Fitting a nanobody to a helix and loop of a Myb/SANT-like domain

A helix that displays leucine and alanine beside lysines poses a mixed chemical problem. Its nonpolar atoms favor burial, while its charges, and the exposed backbone of the adjoining loop, need water or polar partners. Such a site was the subject here, on a Myb/SANT-like domain-containing protein from Rosoideae incertae sedis. All structures and binding effects below came from computation, and none is an experimental observation.

Target sequence: MLLSLTFSLFVLVIMEARKRIDKKQKGLTQGDDGGKYLQWNLEMDRSLADILRSEIKSGRKSDGGWKTTAFTSAALKMSAKYNIIVLKDNVKNHLKGWKKTYTAVADI

Starting nanobody: QVQLVESGGGSVQAGGSLRLSCAASGYTNNNYLIAWFRQAPGKGDERVAVILRSDGITNYADSVKGRFTISQDNAKNTVYLQMNSLKPEDTALYYCASFGYTPDDDPYENWGQGTQVTVSS

Structure prediction before any mutation:
Amino acid sequence: MLLSLTFSLFVLVIMEARKRIDKKQKGLTQGDDGGKYLQWNLEMDRSLADILRSEIKSGRKSDGGWKTTAFTSAALKMSAKYNIIVLKDNVKNHLKGWKKTYTAVADI
Amino acid sequence: QVQLVESGGGSVQAGGSLRLSCAASGYTNNNYLIAWFRQAPGKGDERVAVILRSDGITNYADSVKGRFTISQDNAKNTVYLQMNSLKPEDTALYYCASFGYTPDDDPYENWGQGTQVTVSS
């Protein structure tokens, strides 16, 4: 319950920051061609946020962090929703990026 | 121990319909994807439809959207591909595959052997 509200506020900050970054983003060719990076857009970010909010309500996140099954569940749901391959590590790594963005914005 | 068996292929004239079945056995839960692929002569594999069995989330390739429908019957552990308004370019070997994670969070994939669909003009 409280984790869901805290996560929703976190997501609002991330979505606002992503809108600014996406407006400024030019095509990236070098660092992301390592063959394992999934390209995320704002619509996919919204979908992942909705999925993770549902995982919180199902008890797959605590104050200590996410259960691994939340990442595998999210990966399968994203893969089906977009007819692409989304691995659990794609989800986990993307969330790490959200945390870095949040920290950078909060320091301002 | 897990197995996927396709059935329902055959020959049909253009404009006709077929329903393919993908019978799944040996799975302990529904937390996995089933996808239908097709391989036409001289072409690579195309993922034409996908379903997440646990939630019923589906998607389709643009080439079949509006004509093909993926569905499931959980009581029979079977996923279906209803193919309507068939065209000669739908002629292919159709096969299903499963994608999921083991209890140790290792990814797995399993493939069926396929069923031939031939659409004549």

Numbering ran sequentially along each chain, with no antibody scheme. At the start, the binder's Leu33 in CDR1 and Val50, Leu52 and Ile57 in CDR2 covered the target helix around Leu76, Lys77 and Ala80. Framework Arg47, Asn59 in CDR2 and Tyr101 in CDR3 hydrogen-bonded to the target backbone at Asn83, Lys81 and Lys88, respectively. Each mutant was built on and compared with the best design so far, called the template. Substitutions always refer to the binder.

T58S+Y108N+E109R weakened predicted binding. Thr58 in CDR2 had only grazed the target's Ala80, and Tyr108 and Glu109 in CDR3 had made no lasting contact. The mutant could not be placed reliably, a loss these sparse contacts did not explain. The starting design remained the template.

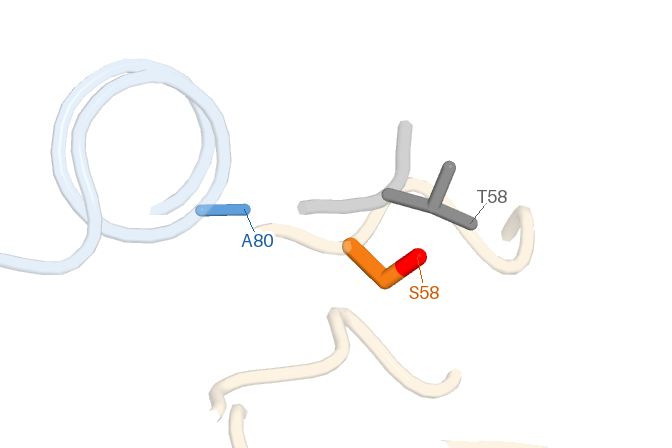
T58S near the target's Ala80, with the old side chain gray, the new one orange and target residues blue. Here and below, any dashes link polar atoms that lie close in one sampled model; the description keeps to bonds found in a majority of the models.

Y32S+L33V+L52V was inferior by the score and had no dependable binding geometry. In the template, Tyr32 had brushed the target's Leu76, Leu33 had rested against Leu76 and Ala80, and Leu52 against Leu76 and Lys77. Three smaller side chains may have left this nonpolar patch poorly covered.

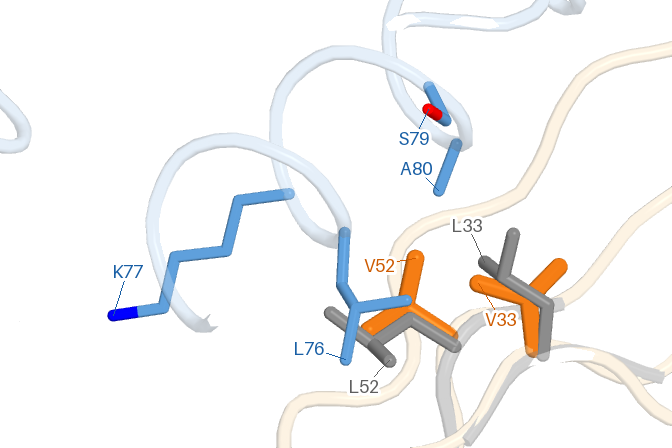
L33V and L52V overlaid on the template's pose, by the target's Leu76, Lys77, Ser79 and Ala80.

L52W+D55V+D105L brought a predicted loss, with the arrangement of the complex uncertain. Valine could not reproduce Asp55's salt bridge to the target's Lys77, and tryptophan may have been too bulky for Leu52's place on the helix. Asp105 in CDR3 had lain against the target's Thr68 and Thr72. More hydrophobic surface was evidently not enough.

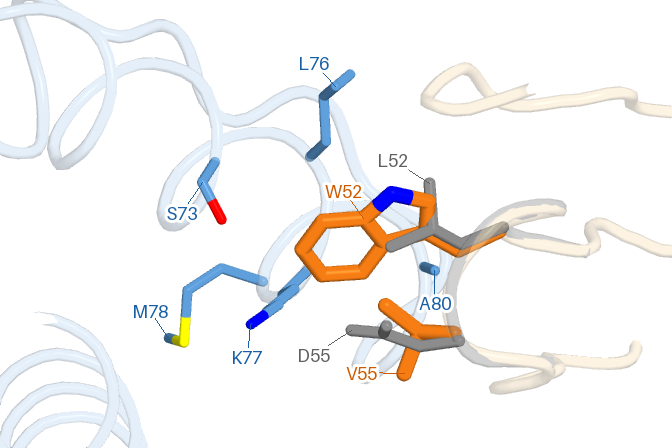
L52W and D55V overlaid on the template's pose, near the target's Leu76 and Lys77.

L52Q+N59H+D105L was predicted to be damaging and gave no trustworthy pose. Glutamine put a polar amide where leucine had covered the target's Leu76, and histidine changed the reach of the side chain that had bonded to Lys81's backbone. Either could have contributed, as could the leucine at 105.

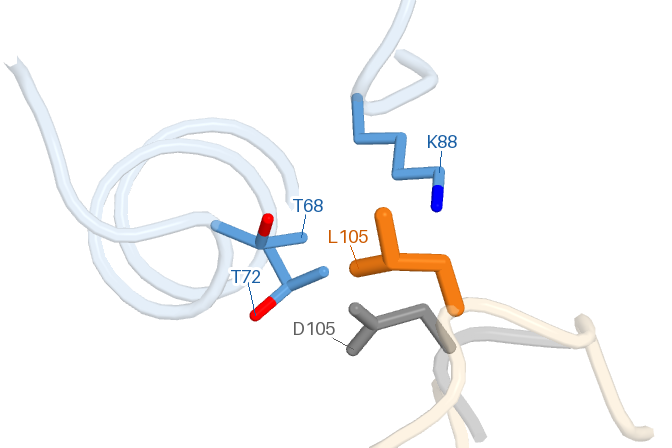
D105L overlaid on the template's pose, with the target's Thr68, Thr72 and Lys88.

With D105G+Y108K, predicted binding was stronger. Gly105 gave up aspartate's packing against the target's Thr68 and Thr72 but kept the hydrogen bond to Lys88, which used the binder's backbone and needed no side chain. Position 108 made no persistent contact before or after. Glycine may have let CDR3 settle more comfortably, though neither substitution was tested alone. This mutant became the template.

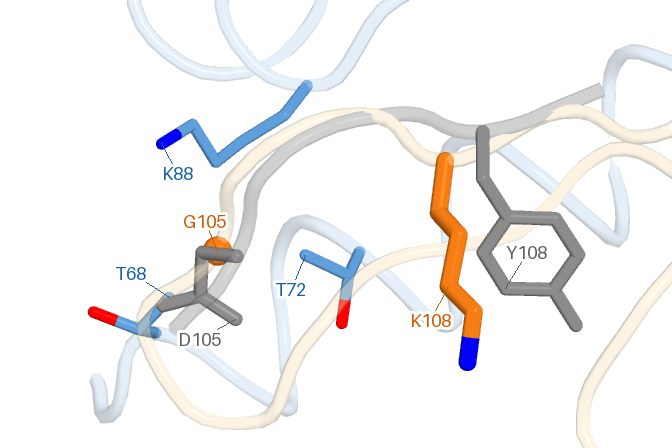
D105G and Y108K, with the target's Thr68, Thr72 and Lys88.

V50N+N59V caused a large predicted loss and left the binder's position unresolved. Val50 had packed against the target's Ala80 and Asn83, while Asn59 had bonded to Lys81's backbone. Exchanging their chemistries plausibly put an amide on a nonpolar spot and left a backbone group without its partner.

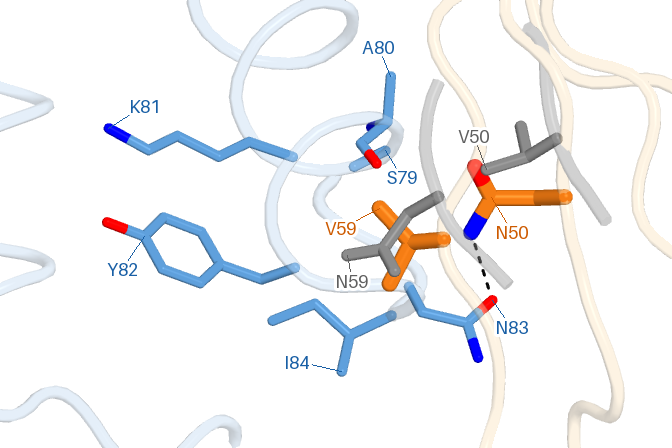
N59V and V50N beside the target's Ala80, Lys81 and Asn83.

L52E+T58V+Y101N was far inferior by the score, with no credible complex. Tyr101 had spanned the target's Thr72, Leu76 and Lys88 while bonding to Lys88's backbone, and asparagine was probably too short to do both jobs. Glutamate also placed a charge where Leu52 had covered Leu76. Thr58 had contributed little direct contact.

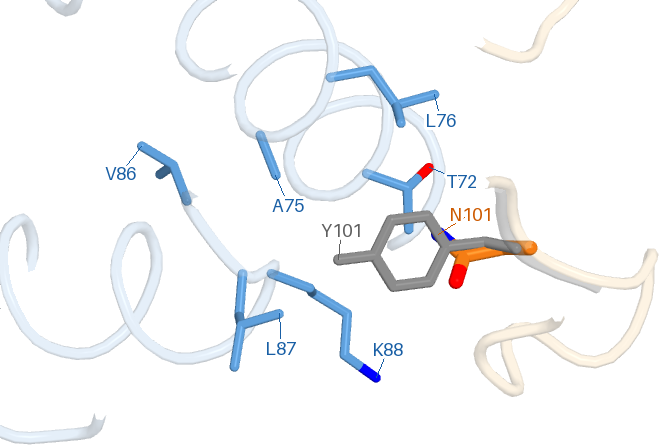
Y101N overlaid on the template's pose, near the target's Thr72, Leu76 and Lys88.

T58S+F99Y+G100R produced a predicted gain. In CDR3, Tyr99 packed against the target's Leu76, which phenylalanine had only skimmed. Arg100 made no sustained contact, and Ser58 stayed marginal at Ala80. Elsewhere the binder's Arg47 gained contact with Ile85, and Asp55 lost its salt bridge to Lys77. Better nonpolar packing may have outweighed that loss. All three substitutions entered the template.

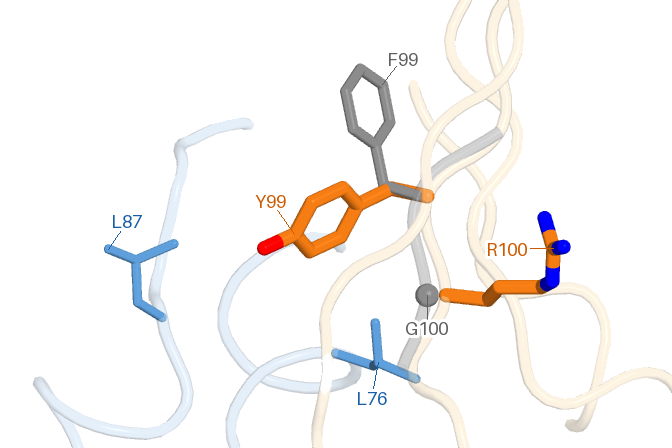
F99Y and G100R, with the target's Leu76 and Leu87.

D55E+D104G+P107L was superior by the score. Glu55, one methylene longer, lay against the target's Lys77, which aspartate had by then scarcely reached. In CDR3, Gly104 lost a faint contact with Thr68, and Leu107 gained one with Leu87. The binder's Leu33 added Ser79 to its contacts, and Tyr99 moved from Leu76 to Ile85. This suggested a small resettling of the interface, attributable to no single substitution. The mutant became the template.

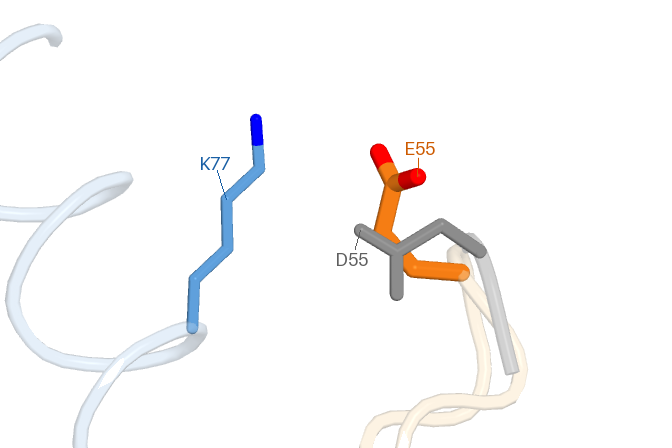
D55E beside the target's Lys77.

T102D+E109R left predicted binding about the same. Neither CDR3 position engaged the target before or after, which probably explained their tolerance of altered charge, although the binder's Asn59 lost its packing on Asn83. The template was kept. E109R, also present in the first mutant, was thus not harmful in every setting.

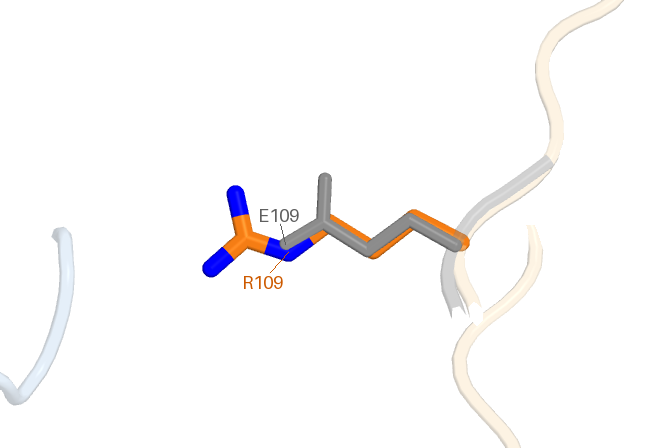
E109R, with no target residue near enough to show.

For L33I+L52H+L107P, predicted binding was much weaker, and no reliable pose emerged. Leu33 had covered the target's Leu76, Ser79 and Ala80, and isoleucine, branching nearer the backbone, may have fitted differently. Histidine put a polar ring in Leu52's place beside Leu76. Proline merely restored the starting residue at 107, making the other two the likelier causes.

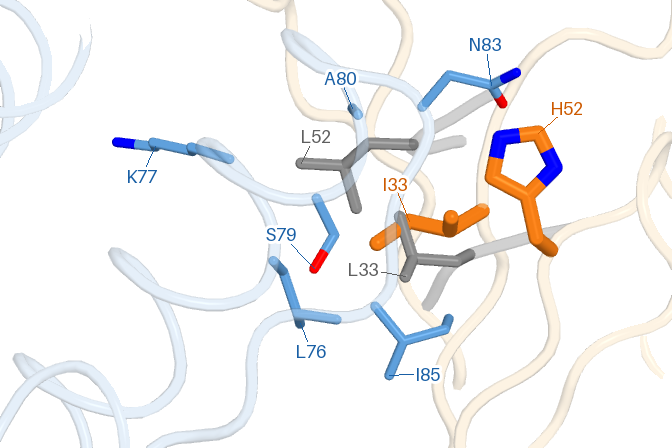
L33I and L52H near the target's Leu76, Lys77, Ser79 and Ala80.

R100A+K108E was predicted to be tolerated, scoring about level with the template, which stayed in place. Both positions remained free of regular target contact. Since one positive charge could be removed and the other reversed, these charges were unlikely to have driven the earlier gains.

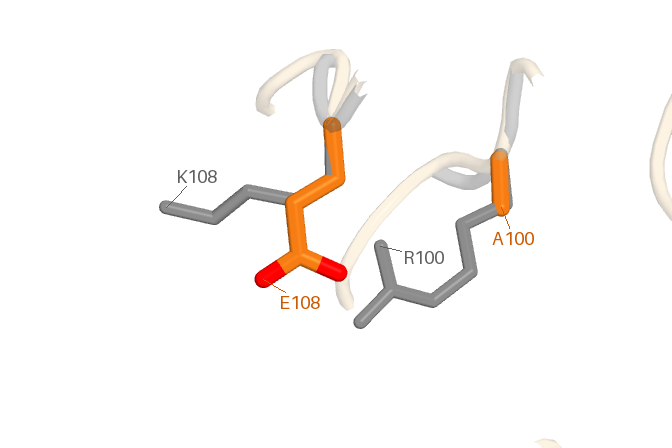
R100A and K108E, with no target residue close enough to draw.

S54G+R100D+G105N gave weaker predicted binding. Position 54 in CDR2 and position 100 stayed clear of the target. Gly105 had lightly touched the target's Thr68, Thr72 and Lys88, whereas asparagine grazed only Lys88. The binder's Glu55 traded packing on Lys77 for a salt bridge, and Arg47 lost Ile85. The new ion pair apparently did not compensate for the other changes.

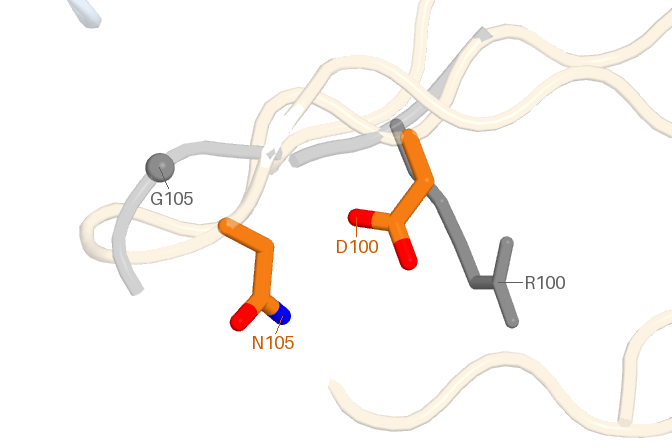
G105N and R100D, with the old binder overlaid on the new pose and no target residue in range.

N31E+E109Y was inferior by the score. Residue 31 in CDR1 brushed the target's Leu76 as either asparagine or glutamate, and residue 109 remained out of contact. The binder's Leu33 lost Ser79. A charge beside a leucine may have been unfavorable, but the contacts offered little explanation.

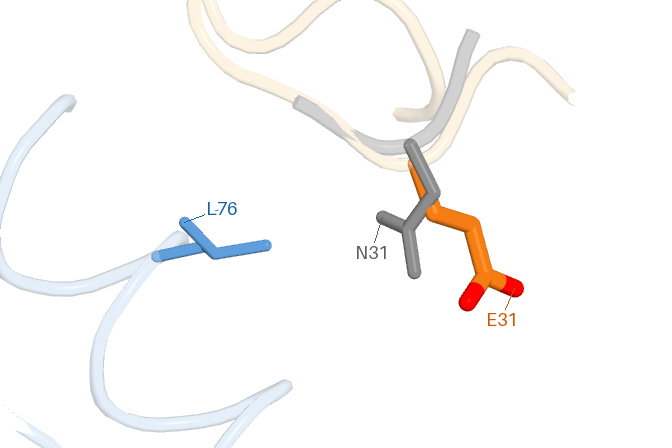
N31E next to the target's Leu76.

V50F+N59S+Y101Q was predicted to be severely damaging, and the complex was poorly defined. Phenylalanine may have crowded Val50's place against the target's Ala80 and Asn83. Serine and glutamine could still form hydrogen bonds, but serine lacked Asn59's reach toward Lys81, and glutamine lacked the ring that Tyr101 had laid against Thr72 and Leu76.

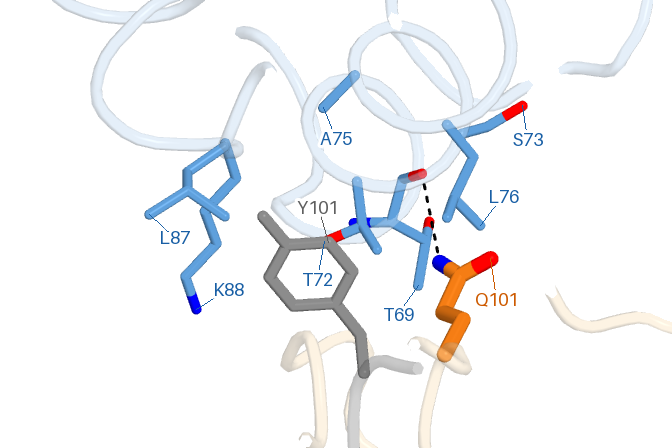
Y101Q among the target's Thr72, Leu76 and Lys88.

A large predicted loss followed L52V+N59I+Y101D, again without a dependable pose. Valine shortened the side chain covering the target's Leu76 and Lys77, isoleucine could not bond to Lys81's backbone, and aspartate replaced an aromatic surface with a small charge. With three contact residues altered, their shares could not be separated.

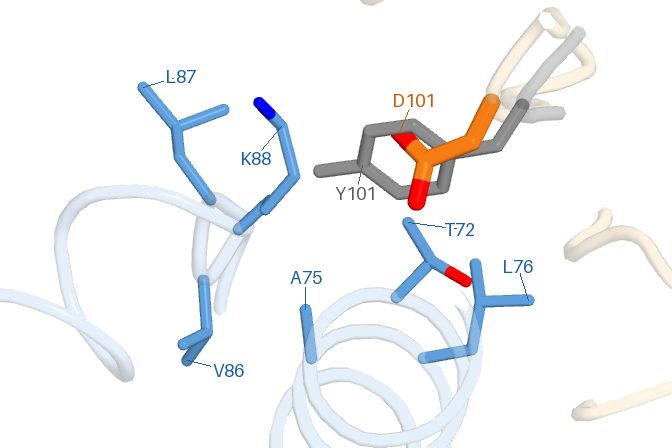
Y101D overlaid on the template's pose, by the target's Thr72, Leu76 and Lys88.

Y101R+G105K made predicted binding much weaker, and the nanobody adopted a different pose. Arg101 packed against the target's Lys81 and bonded to its backbone, in place of tyrosine's contacts with Thr72, Leu76 and Lys88. Lys105 retained none of glycine's light contacts. Losing the ring, or bringing two positive charges toward Lys88, may have disfavored the original arrangement.

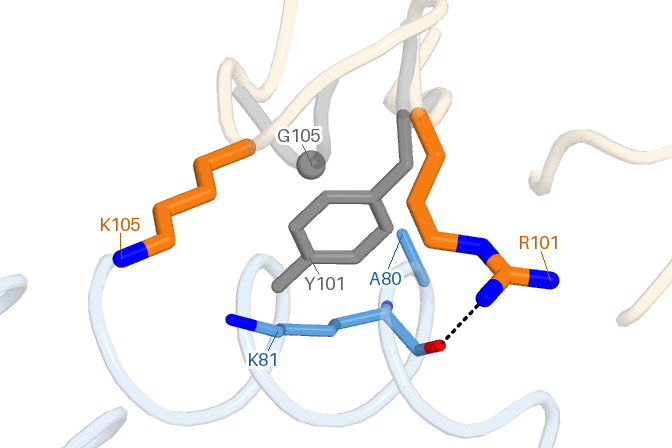
Y101R and G105K, with the old binder overlaid on the new pose, near the target's Ala80 and Lys81.

N31T+I57A+Y101D scored far below the template and could not be positioned with confidence. Asn31 had been peripheral, but Ile57 had covered the target's Lys77, Ala80 and Lys81, a span alanine could hardly fill. Together with the removal of Tyr101's ring, this probably stripped packing from two parts of the site.

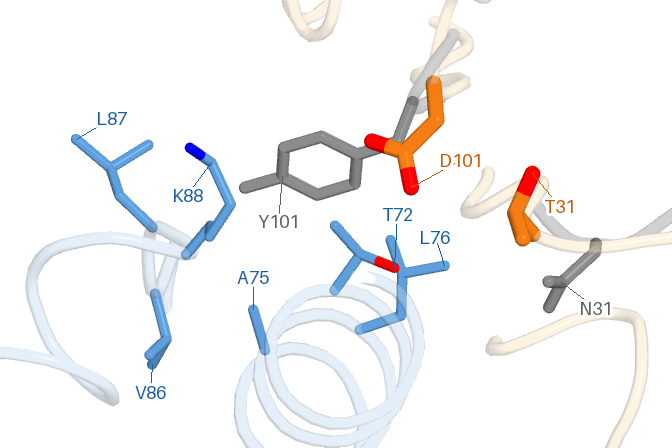
Y101D and N31T overlaid on the template's pose, with the target's Thr72, Leu76 and Lys88.

The best design overall was therefore the template carrying D55E+T58S+F99Y+G100R+D104G+D105G+P107L+Y108K. Its predicted binding was far stronger than at the start, and its interface was modelled with confidence.

Final nanobody: QVQLVESGGGSVQAGGSLRLSCAASGYTNNNYLIAWFRQAPGKGDERVAVILRSEGISNYADSVKGRFTISQDNAKNTVYLQMNSLKPEDTALYYCASYRYTPGGDLKENWGQGTQVTVSS

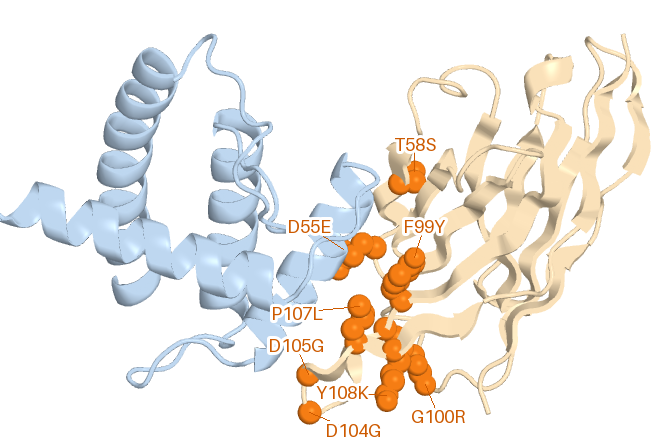
The final complex, with the target pale blue, the binder pale orange and side chains that differ from the start as orange spheres.

The predictions favored a conserved core with adjustments around it. The binder's Leu33, Val50, Leu52 and Ile57 supplied aliphatic cover for the target's Leu76, Ala80 and neighboring lysines. Tyr101 combined aromatic packing with a hydrogen bond to Lys88's backbone, and Asn59 offered an amide to Lys81's backbone. Arg47, never varied, hydrogen-bonded to Asn83 and packed along it, Ile84 and Ile85. At the edges, the favored design had Tyr99 against Ile85, Glu55 against Lys77 and glycines at 104 and 105, while positions 100, 102 and 108 accepted changes of charge.

Because substitutions always came in groups, these preferences remained inferences. Still, every mutant that replaced Leu33, Val50, Leu52, Ile57, Asn59 or Tyr101 fared worse. The predictions argued against shrinking, enlarging or polarizing the aliphatic core, against giving up the amide at 59 or the tyrosine at 101, and against sacrificing close packing for a salt bridge to Lys77.